The target is a transcriptional regulator of the AraC family from *Burkholderia ambifaria*, possibly only one domain of it. Proteins of this family typically bind DNA through helix-turn-helix motifs.

Target sequence: MQRRLVCGPRHREPHSTWATEGATGHGWLSGAIDSRINPAMSAMHADPGRAWTVNDLAELSNLSRSAFADRFQRVVGQAPLSHLTTWRLDRAAELLRYSRAPVADIANRVGQPSEAAFSRAFRGRYEMSPMQWRRANTEQVRVMLGVGGADAR

The binder is a 91-residue protein built from three helices.

Starting binder: SRAEREQRRIQGAFLYIVFRVRHNLRQIRRLRARGVGGREGRRRDRRIRSLKDLVRRYIRTMKRLARRSRDPEVRREMRAAIREYERRVRQ

Computed backbone of the complex, before any changes:
């Protein structure tokens, strides 16, 4: 039997409201990554520095603004621009690790409004400043998992 | 309930990491497709190694999240995804 992650004939039905893309939790993950919001997800992930609006993202998904925001919240568990902010911070952490670019340049490249605002948001997610992060570990050993809190442990 | 909220948080964290892994695997493929050599090729290879290490760390987190998932069908999906990404990062 083919594993149902990203390929193969679909075997599951998207009838469960908590999963929206899966019938009973069987296709929860595959449904989320193949959802109507995928065009918007792909675009913001590929170009996080662009000044995305919710309307821009909704248009990429061929949804009204409200329908897109609702579906994005159900699938991802965050509002679209909150997700984008999280994505930008994690991209910045990667750039801090493998480049020597100034913090201000990294903040600008990932679409953050100012170095001060970037540093505050970064500290909120990584529990240290961008410069501390750069010096402490290039591979994000302890604080990488601010996603889901205390590295989900 | 509190337990249901925790399970939703686990699933949300797992899904986010899936998006990170898929993005980084695409970046690795793009870097490999570049026909560069010499110093530029060595830089590209270092970036690929770094991205693979990052993906492996994400995979370890995915495994921890899967162990905390209570729904057997969701956990089965999580484990299948983990196996697929382990395979792809080795390529």
């Amino acid at each position: 039997m083919q594993r149902r992650l990203v390929c193969g004939p679909r075997h599951r039905e998207p009838h469960s409201t908590w999963a929206t893309e899966g019938a009973t939790g069987h296709g929860w993950l595959s449904g989320a990554i193949d959802s109507r919001i995928n065009p918007a997800m792909s675009a913001m992930h590929a170009d996080p520095g662009r000044a995305w609006t919710v309307n821009d993202l909704a248009e990429l998904s061929n949804l009204s603004r409200s329908a897109f925001a609702d579906r994005f919240q159900r699938v991802v568990g965050q509002a679209p621009l909150s997700h984008l902010t999280t994505w930008r911070l994690d991209r910045a952490a990667e750039l801090l690790r493998y480049s020597r670019a100034p913090v201000a340049d990294i903040a600008n490249r990932v679409g953050q409004p100012s170095e001060a605002a970037f540093s505050r948001a970064f500290r909120g997610r990584y529990e240290m400043s961008p410069m501390q992060w750069r010096r402490a570990n290039t591979e994000q050993v302890r604080v990488m998992l601010g996603v889901g809190g205390a590295d989900a442990r | 309930s509190r337990a249901e909220r925790e399970q939703r948080r686990i699933q949300g964290a797992f899904l986010y990491i899936v998006f990170r892994v898929r993005h980084n695997l695409r970046q690795i493929r793009r870097l490999r497709a570049r026909g560069v050599g010499g110093r530029e090729g060595r830089r590209r290879d270092r970036r690929i190694r770094s991205l693979k290490d990052l993906v492996r760390r994400y995979i370890r987190t995915m495994k921890r999240l899967a162990r905390r998932s209570r729904d057997p069908e969701v956990r089965r999906e999580m484990r299948a995804a983990i196996r697929e990404y382990e395979r792809r990062v080795r390529q």

Every structure and every outcome described here is calculated, not measured. In the starting model, helix 1 does most of the work. Its F14 and Q11 lie against the target's W28, its F19 sits among the target's M41, H45 and W87, and its Y16 covers the target's H83, T86, W87 and D90, with a hydrogen bond to D90. The binder's R20 forms a salt bridge with the target's E94. Helix 2 adds lighter contacts, among them L54 against E94. On helix 3, the side chain of E77 hydrogen-bonds to the target's backbone at W28 and L29. This design is the first incumbent.

Round one is a single edit, F to L at position 19 in helix 1. Carrying it, the binder is predicted to be far weaker than the incumbent, which stays. F19 fills a space between the target's M41, H45 and W87, whereas the leucine variant has no reliably predicted placement. Leucine is smaller and has no aromatic ring, so it may fill that space poorly.

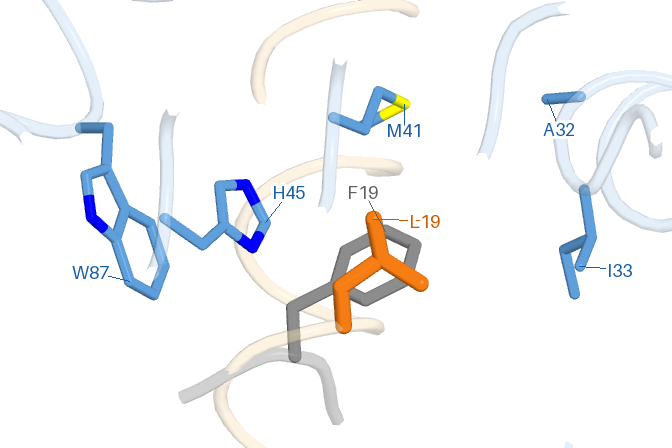
F to L at position 19, with the old side chain in gray, the new one in orange and the target's A32, I33, M41, H45 and W87 in blue. In every panel, a dashed line is a polar contact in that particular model; the text goes by what most predictions agree on, which may be fewer bonds.

Round two is S to T at position 50 in helix 2. In the model, this renders the binder about as sticky toward the target as before, and the incumbent stays. S50 only grazes the target's Y98, while T50 rests against it. The binder also shifts, and R57 and Y58 lose their contacts with the target's V141 and M144. The gain and the losses may roughly cancel.

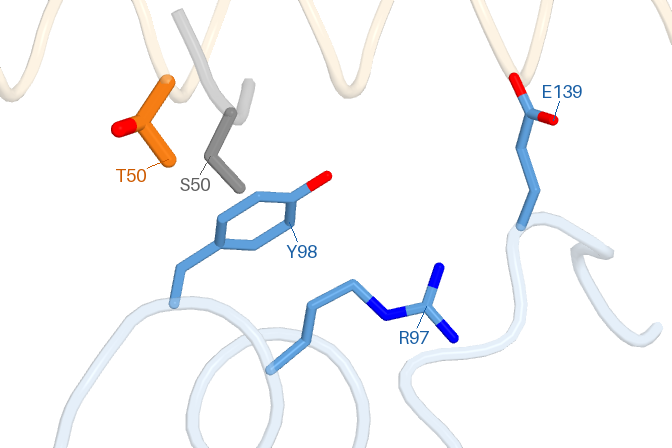
S to T at position 50, near the target's R97, Y98 and E139.

Round three combines Q to L at 11, V to L at 18 and R to V at 22, all in helix 1, with S to Q at 50 in helix 2. What this variant does to predicted binding is reduce it greatly, and the incumbent stays. Q11 touches the target's W28 and V18 touches L29 and I33; R22 and S50 contribute little. The variant has no dependable pose, so there are no new contacts to explain the loss or to single out an edit.

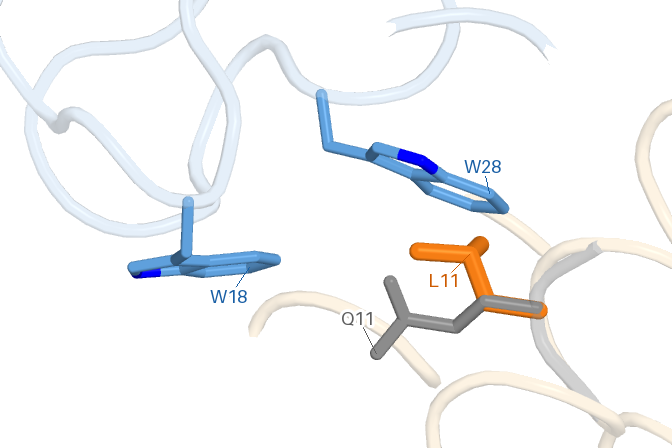
Q to L at position 11, the variant laid onto the earlier design's pose, with the target's W18 and W28.

Round four is L to F at position 54 in helix 2. Judged against the incumbent, the variant's predicted hold on the target is firmer, and F54 is carried forward. L54 meets only the target's E94; F54 meets E94, R97 and W133. The binder's N24 also gains a hydrogen bond to E94 as the pose shifts. The larger aromatic side chain probably helps by covering more of the target.

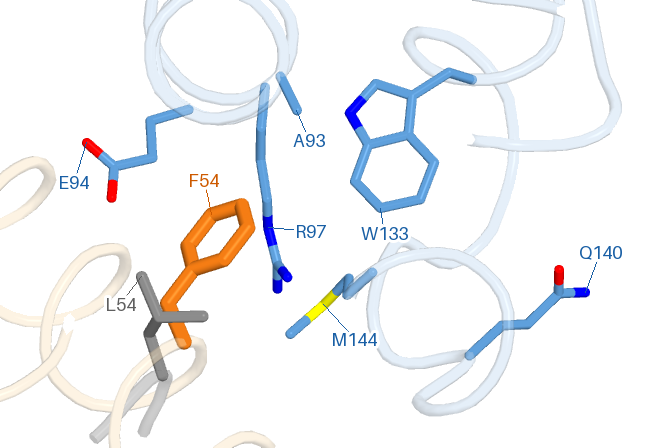
L to F at position 54, with the target's A93, E94, R97, W133, Q140 and M144.

Round five combines L to M at 15, F to Y at 19, R to Q at 43 and E to P at 77. Introducing these edits greatly decreases the predicted affinity, and the incumbent stays. M15 and Y19 keep good contact with the target, and R43 had little to lose. At 77, however, the glutamate's hydrogen bonds to the target's backbone at W28, L29 and S30 disappear, leaving proline against L29 alone. That loss is a likely contributor, since proline's side chain cannot hydrogen-bond, but the edits are not tested apart here.

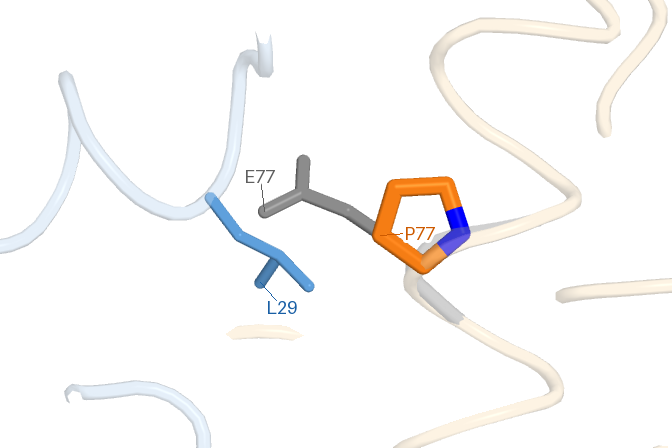
E to P at position 77, the old binder laid onto the new pose, with the target's L29.

Round six combines N to D at 24, D to Y at 53, E to L at 77 and M to A at 78. Carrying them, the binder is probably much weaker than the incumbent, which stays. Before the edits, N24 hydrogen-bonds to the target's E94, E77 holds the backbone around W28, and M78 lies on W28; D53 touches nothing steadily. The variant's pose is too uncertain to read. Leucine cannot replace the glutamate's hydrogen bonds, which may be part of the problem.

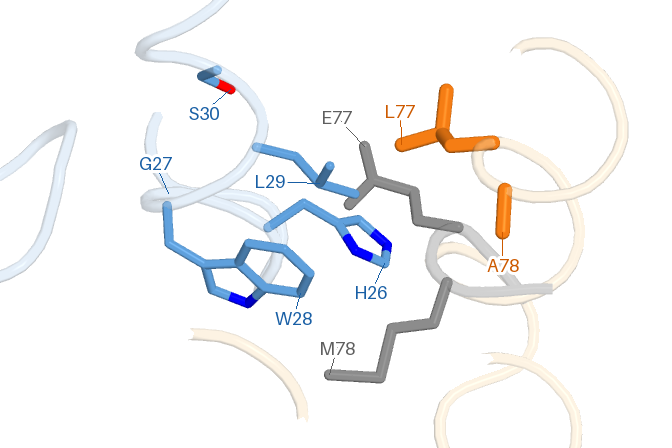
E to L at position 77 and M to A at position 78, with the target's H26, G27, W28, L29 and S30.

Round seven places glutamate at four positions: Q to E at 27, and R to E at 43, 47 and 57. In the model, the binder becomes neither clearly more nor clearly less sticky, and the incumbent stays. E47 keeps contact with the target's Y98, adds a hydrogen bond to it, and removes a positive charge from beside R91. E57 loses R57's hydrogen bond to the backbone of E139 but still touches Q140 and V141. Gains and losses may balance.

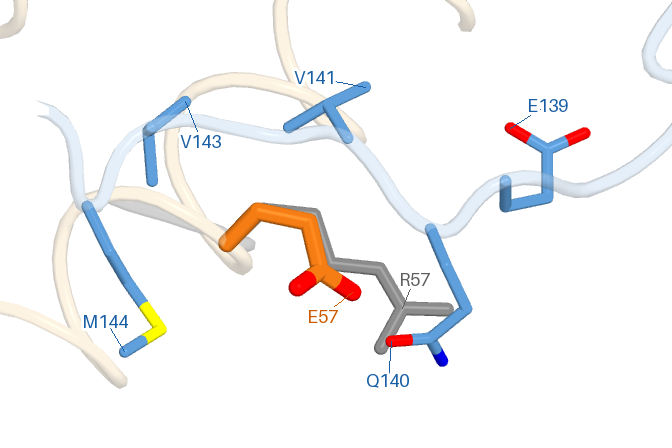
R to E at position 57, with the target's E139, Q140, V141, V143 and M144.

Round eight combines I to A at 17, H to Y at 23, Q to K at 27 and R to A at 57. What this variant does to predicted binding is improve it, and all four edits are carried forward. Y23 keeps H23's contact with the target's W87 and adds packing and a hydrogen bond to R91. A57 gives up the bond to E139's backbone and sits on L145, which F54 now reaches too. Position 17 touches nothing, and K27 brings a positive charge near R91. The added contacts plausibly help, but the credit belongs to the group.

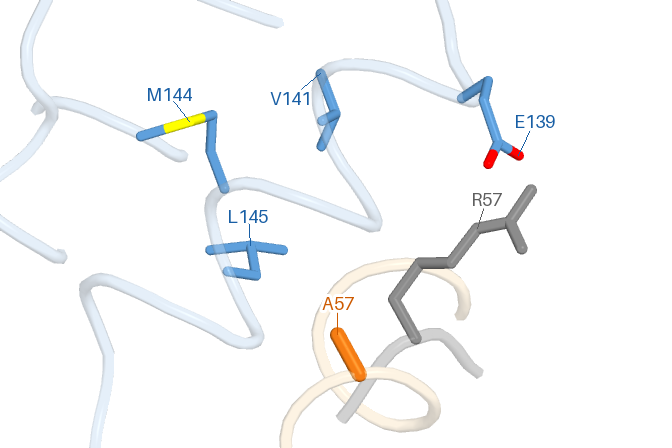
R to A at position 57, with the target's E139, V141, M144 and L145.

Round nine is F to Y at position 19, this time alone. Judged against the incumbent, the variant's predicted hold is neither clearly firmer nor looser, and F19 stays. Y19 keeps the contacts with the target's M41, H45 and W87, although R60 and T61 lose theirs with R142 and A150. Tyrosine retains the aromatic ring, which probably explains why it is tolerated.

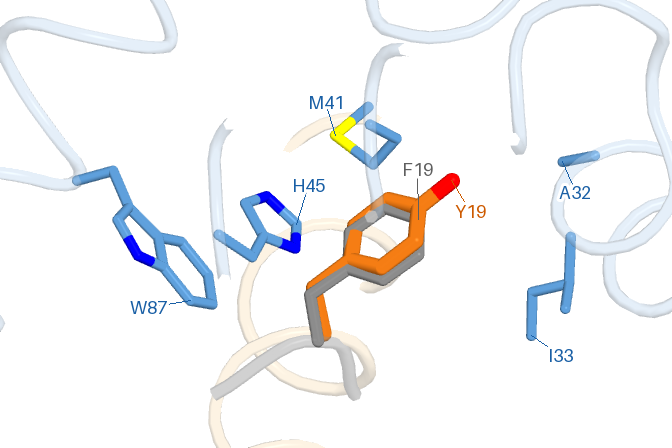
F to Y at position 19, with the target's A32, I33, M41, H45 and W87.

Round ten is Y to K at position 16. Introducing it decreases the predicted affinity, and the incumbent stays. Y16's contacts with the target's H83, T86, W87 and D90 vanish, and K16 lies instead against V76 and Q78. Nearby, F19 leaves W87, and R20 trades its salt bridge with E94 for one with D90, close to the positive R125. Lysine has no aromatic ring to replace the one lost, a probable reason for the decline.

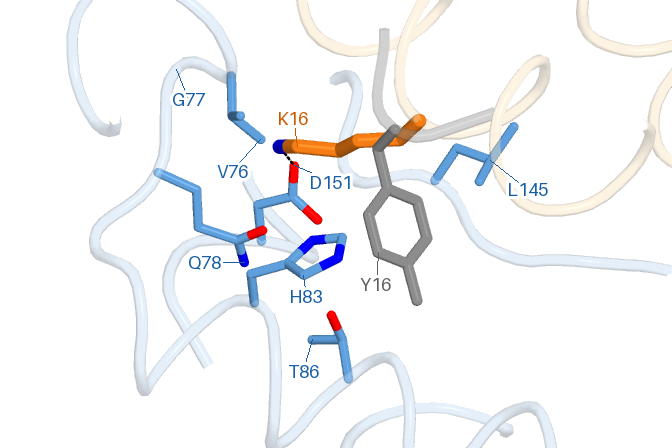
Y to K at position 16, with the target's V76, G77, Q78, H83, T86, L145 and D151.

Round eleven combines N to L at 24, Y to N at 58, E to H at 77 and Y to W at 85. Carrying them, the binder is probably weaker than the incumbent, which stays. W85 gains contact with the target's W18, but L24 loses the hydrogen bond to E94 and N58 loses A150. H77 bonds to the backbone of H26 in place of W28, L29 and S30. Fewer polar contacts may outweigh the gain at W18, though no single edit can be blamed.

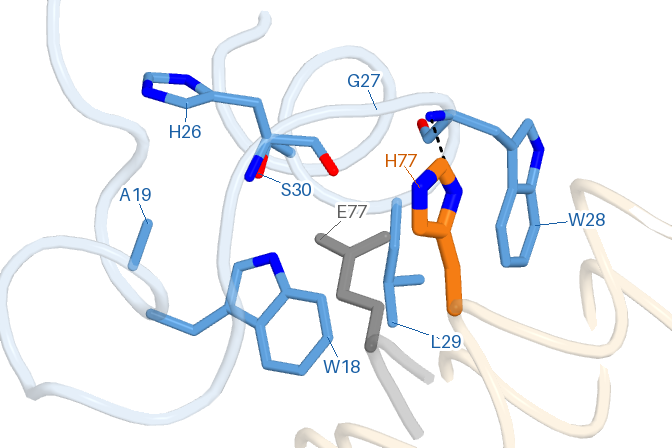
E to H at position 77, with the target's W18, A19, H26, G27, W28, L29 and S30.

Round twelve combines F to L at 14, Y to K at 16, R to S at 76 and E to R at 84. In the model, these edits render the binder far less sticky, and the incumbent stays. L14 only grazes the target's W28, K16 again abandons H83, T86, W87 and D90, and R84 loses W18; position 76 touches nothing in either version. Two aromatic side chains are gone at once, which may account for much of the loss.

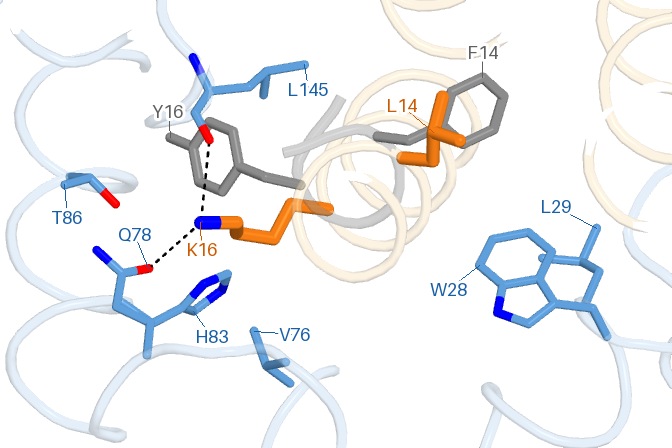
Y to K at position 16 and F to L at position 14, with the target's W28, L29, V76, Q78, H83, T86 and L145.

Round thirteen combines R to S at 9, F to L at 14, F to L at 54 and R to E at 60. What this variant does to predicted binding is reduce it, and the incumbent stays. L54 keeps only the target's E94, losing A93, R97, W133 and L145. L14 barely meets W28, E60 leaves R142, and N24 loses its bond to E94. The shrunken contacts at 14 and 54 probably matter, but their shares cannot be separated.

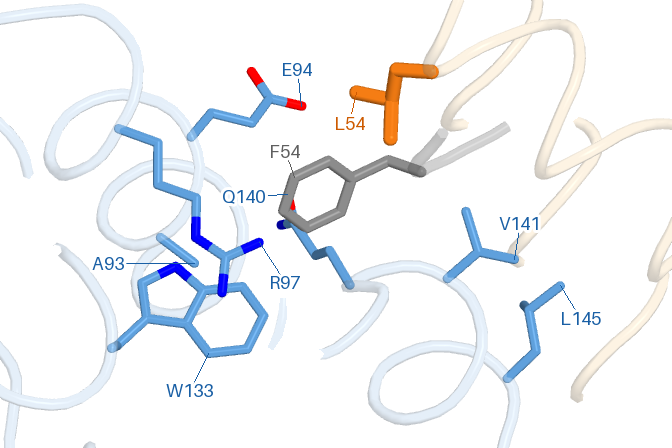
F to L at position 54, with the target's A93, E94, R97, W133, Q140, V141 and L145.

Round fourteen is F to M at position 54. Judged against the incumbent, the variant's predicted hold is looser, and F54 stays. Like leucine, M54 touches only the target's E94, while N24, L51 and A57 lose their contacts with E94, Y98 and L145. Methionine is nonpolar but not aromatic, so hydrophobic character alone seems insufficient here.

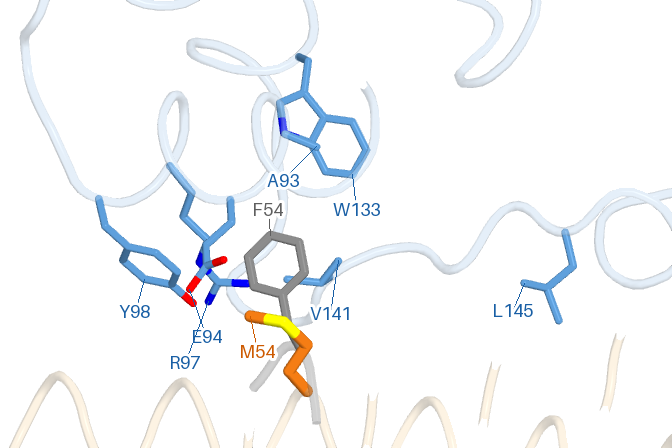
F to M at position 54, with the target's A93, E94, R97, Y98, W133, V141 and L145.

Round fifteen is Q to R at position 11. Introducing it leaves the predicted affinity about unchanged, and Q11 stays. Both side chains lie against the target's W28, and Y16 gains a hydrogen bond to the backbone of T86. The preserved contact with W28 probably explains the small effect.

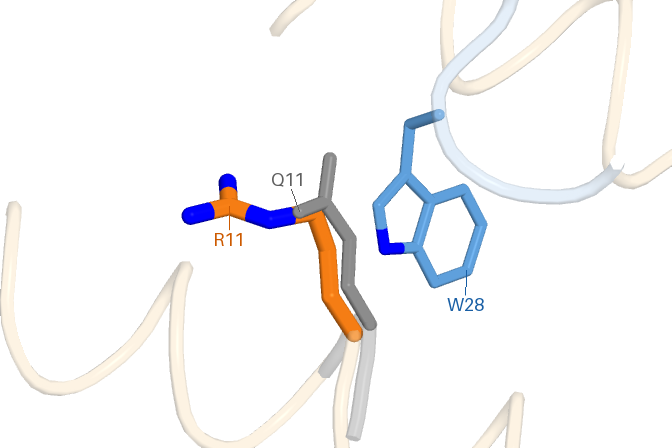
Q to R at position 11, with the target's W28.

The best design overall is therefore the incumbent from round eight, which differs from the start by I17A, H23Y, Q27K, L54F and R57A.

Final binder: SRAEREQRRIQGAFLYAVFRVRYNLRKIRRLRARGVGGREGRRRDRRIRSLKDFVRAYIRTMKRLARRSRDPEVRREMRAAIREYERRVRQ

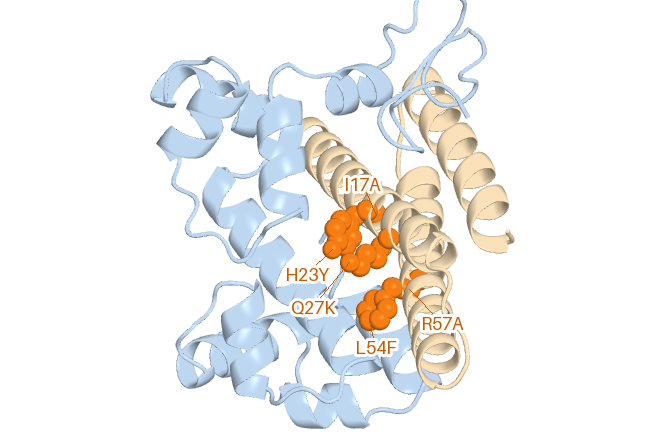
The whole final complex, with the target in pale blue, the binder in pale orange and the side chains that differ from the start as orange spheres.

The predictions favor a binder that offers this target aromatic side chains at a few key places. Position 19 needs a ring among the target's M41, H45 and W87: phenylalanine and tyrosine serve about equally, and leucine fails badly. Position 16 favors tyrosine over lysine, against H83, T86, W87 and D90. Position 54 favors phenylalanine, which spans E94 to W133 and L145; leucine and methionine reach less. Phenylalanine at 14 also looks useful against W28, though its replacement was tried only alongside other edits.

Polar partners matter too, with less certainty. Glutamate at 77 bonds to the target's backbone around W28, and every variant replacing it fares worse, always in company. Asparagine at 24 and tyrosine at 23 suit E94 and R91, again on grouped evidence. Positions 11 and 50 tolerate some change, to arginine and threonine respectively. What to avoid, on these predictions, is trimming the aromatic contacts or giving up the bonds at 77 without a replacement.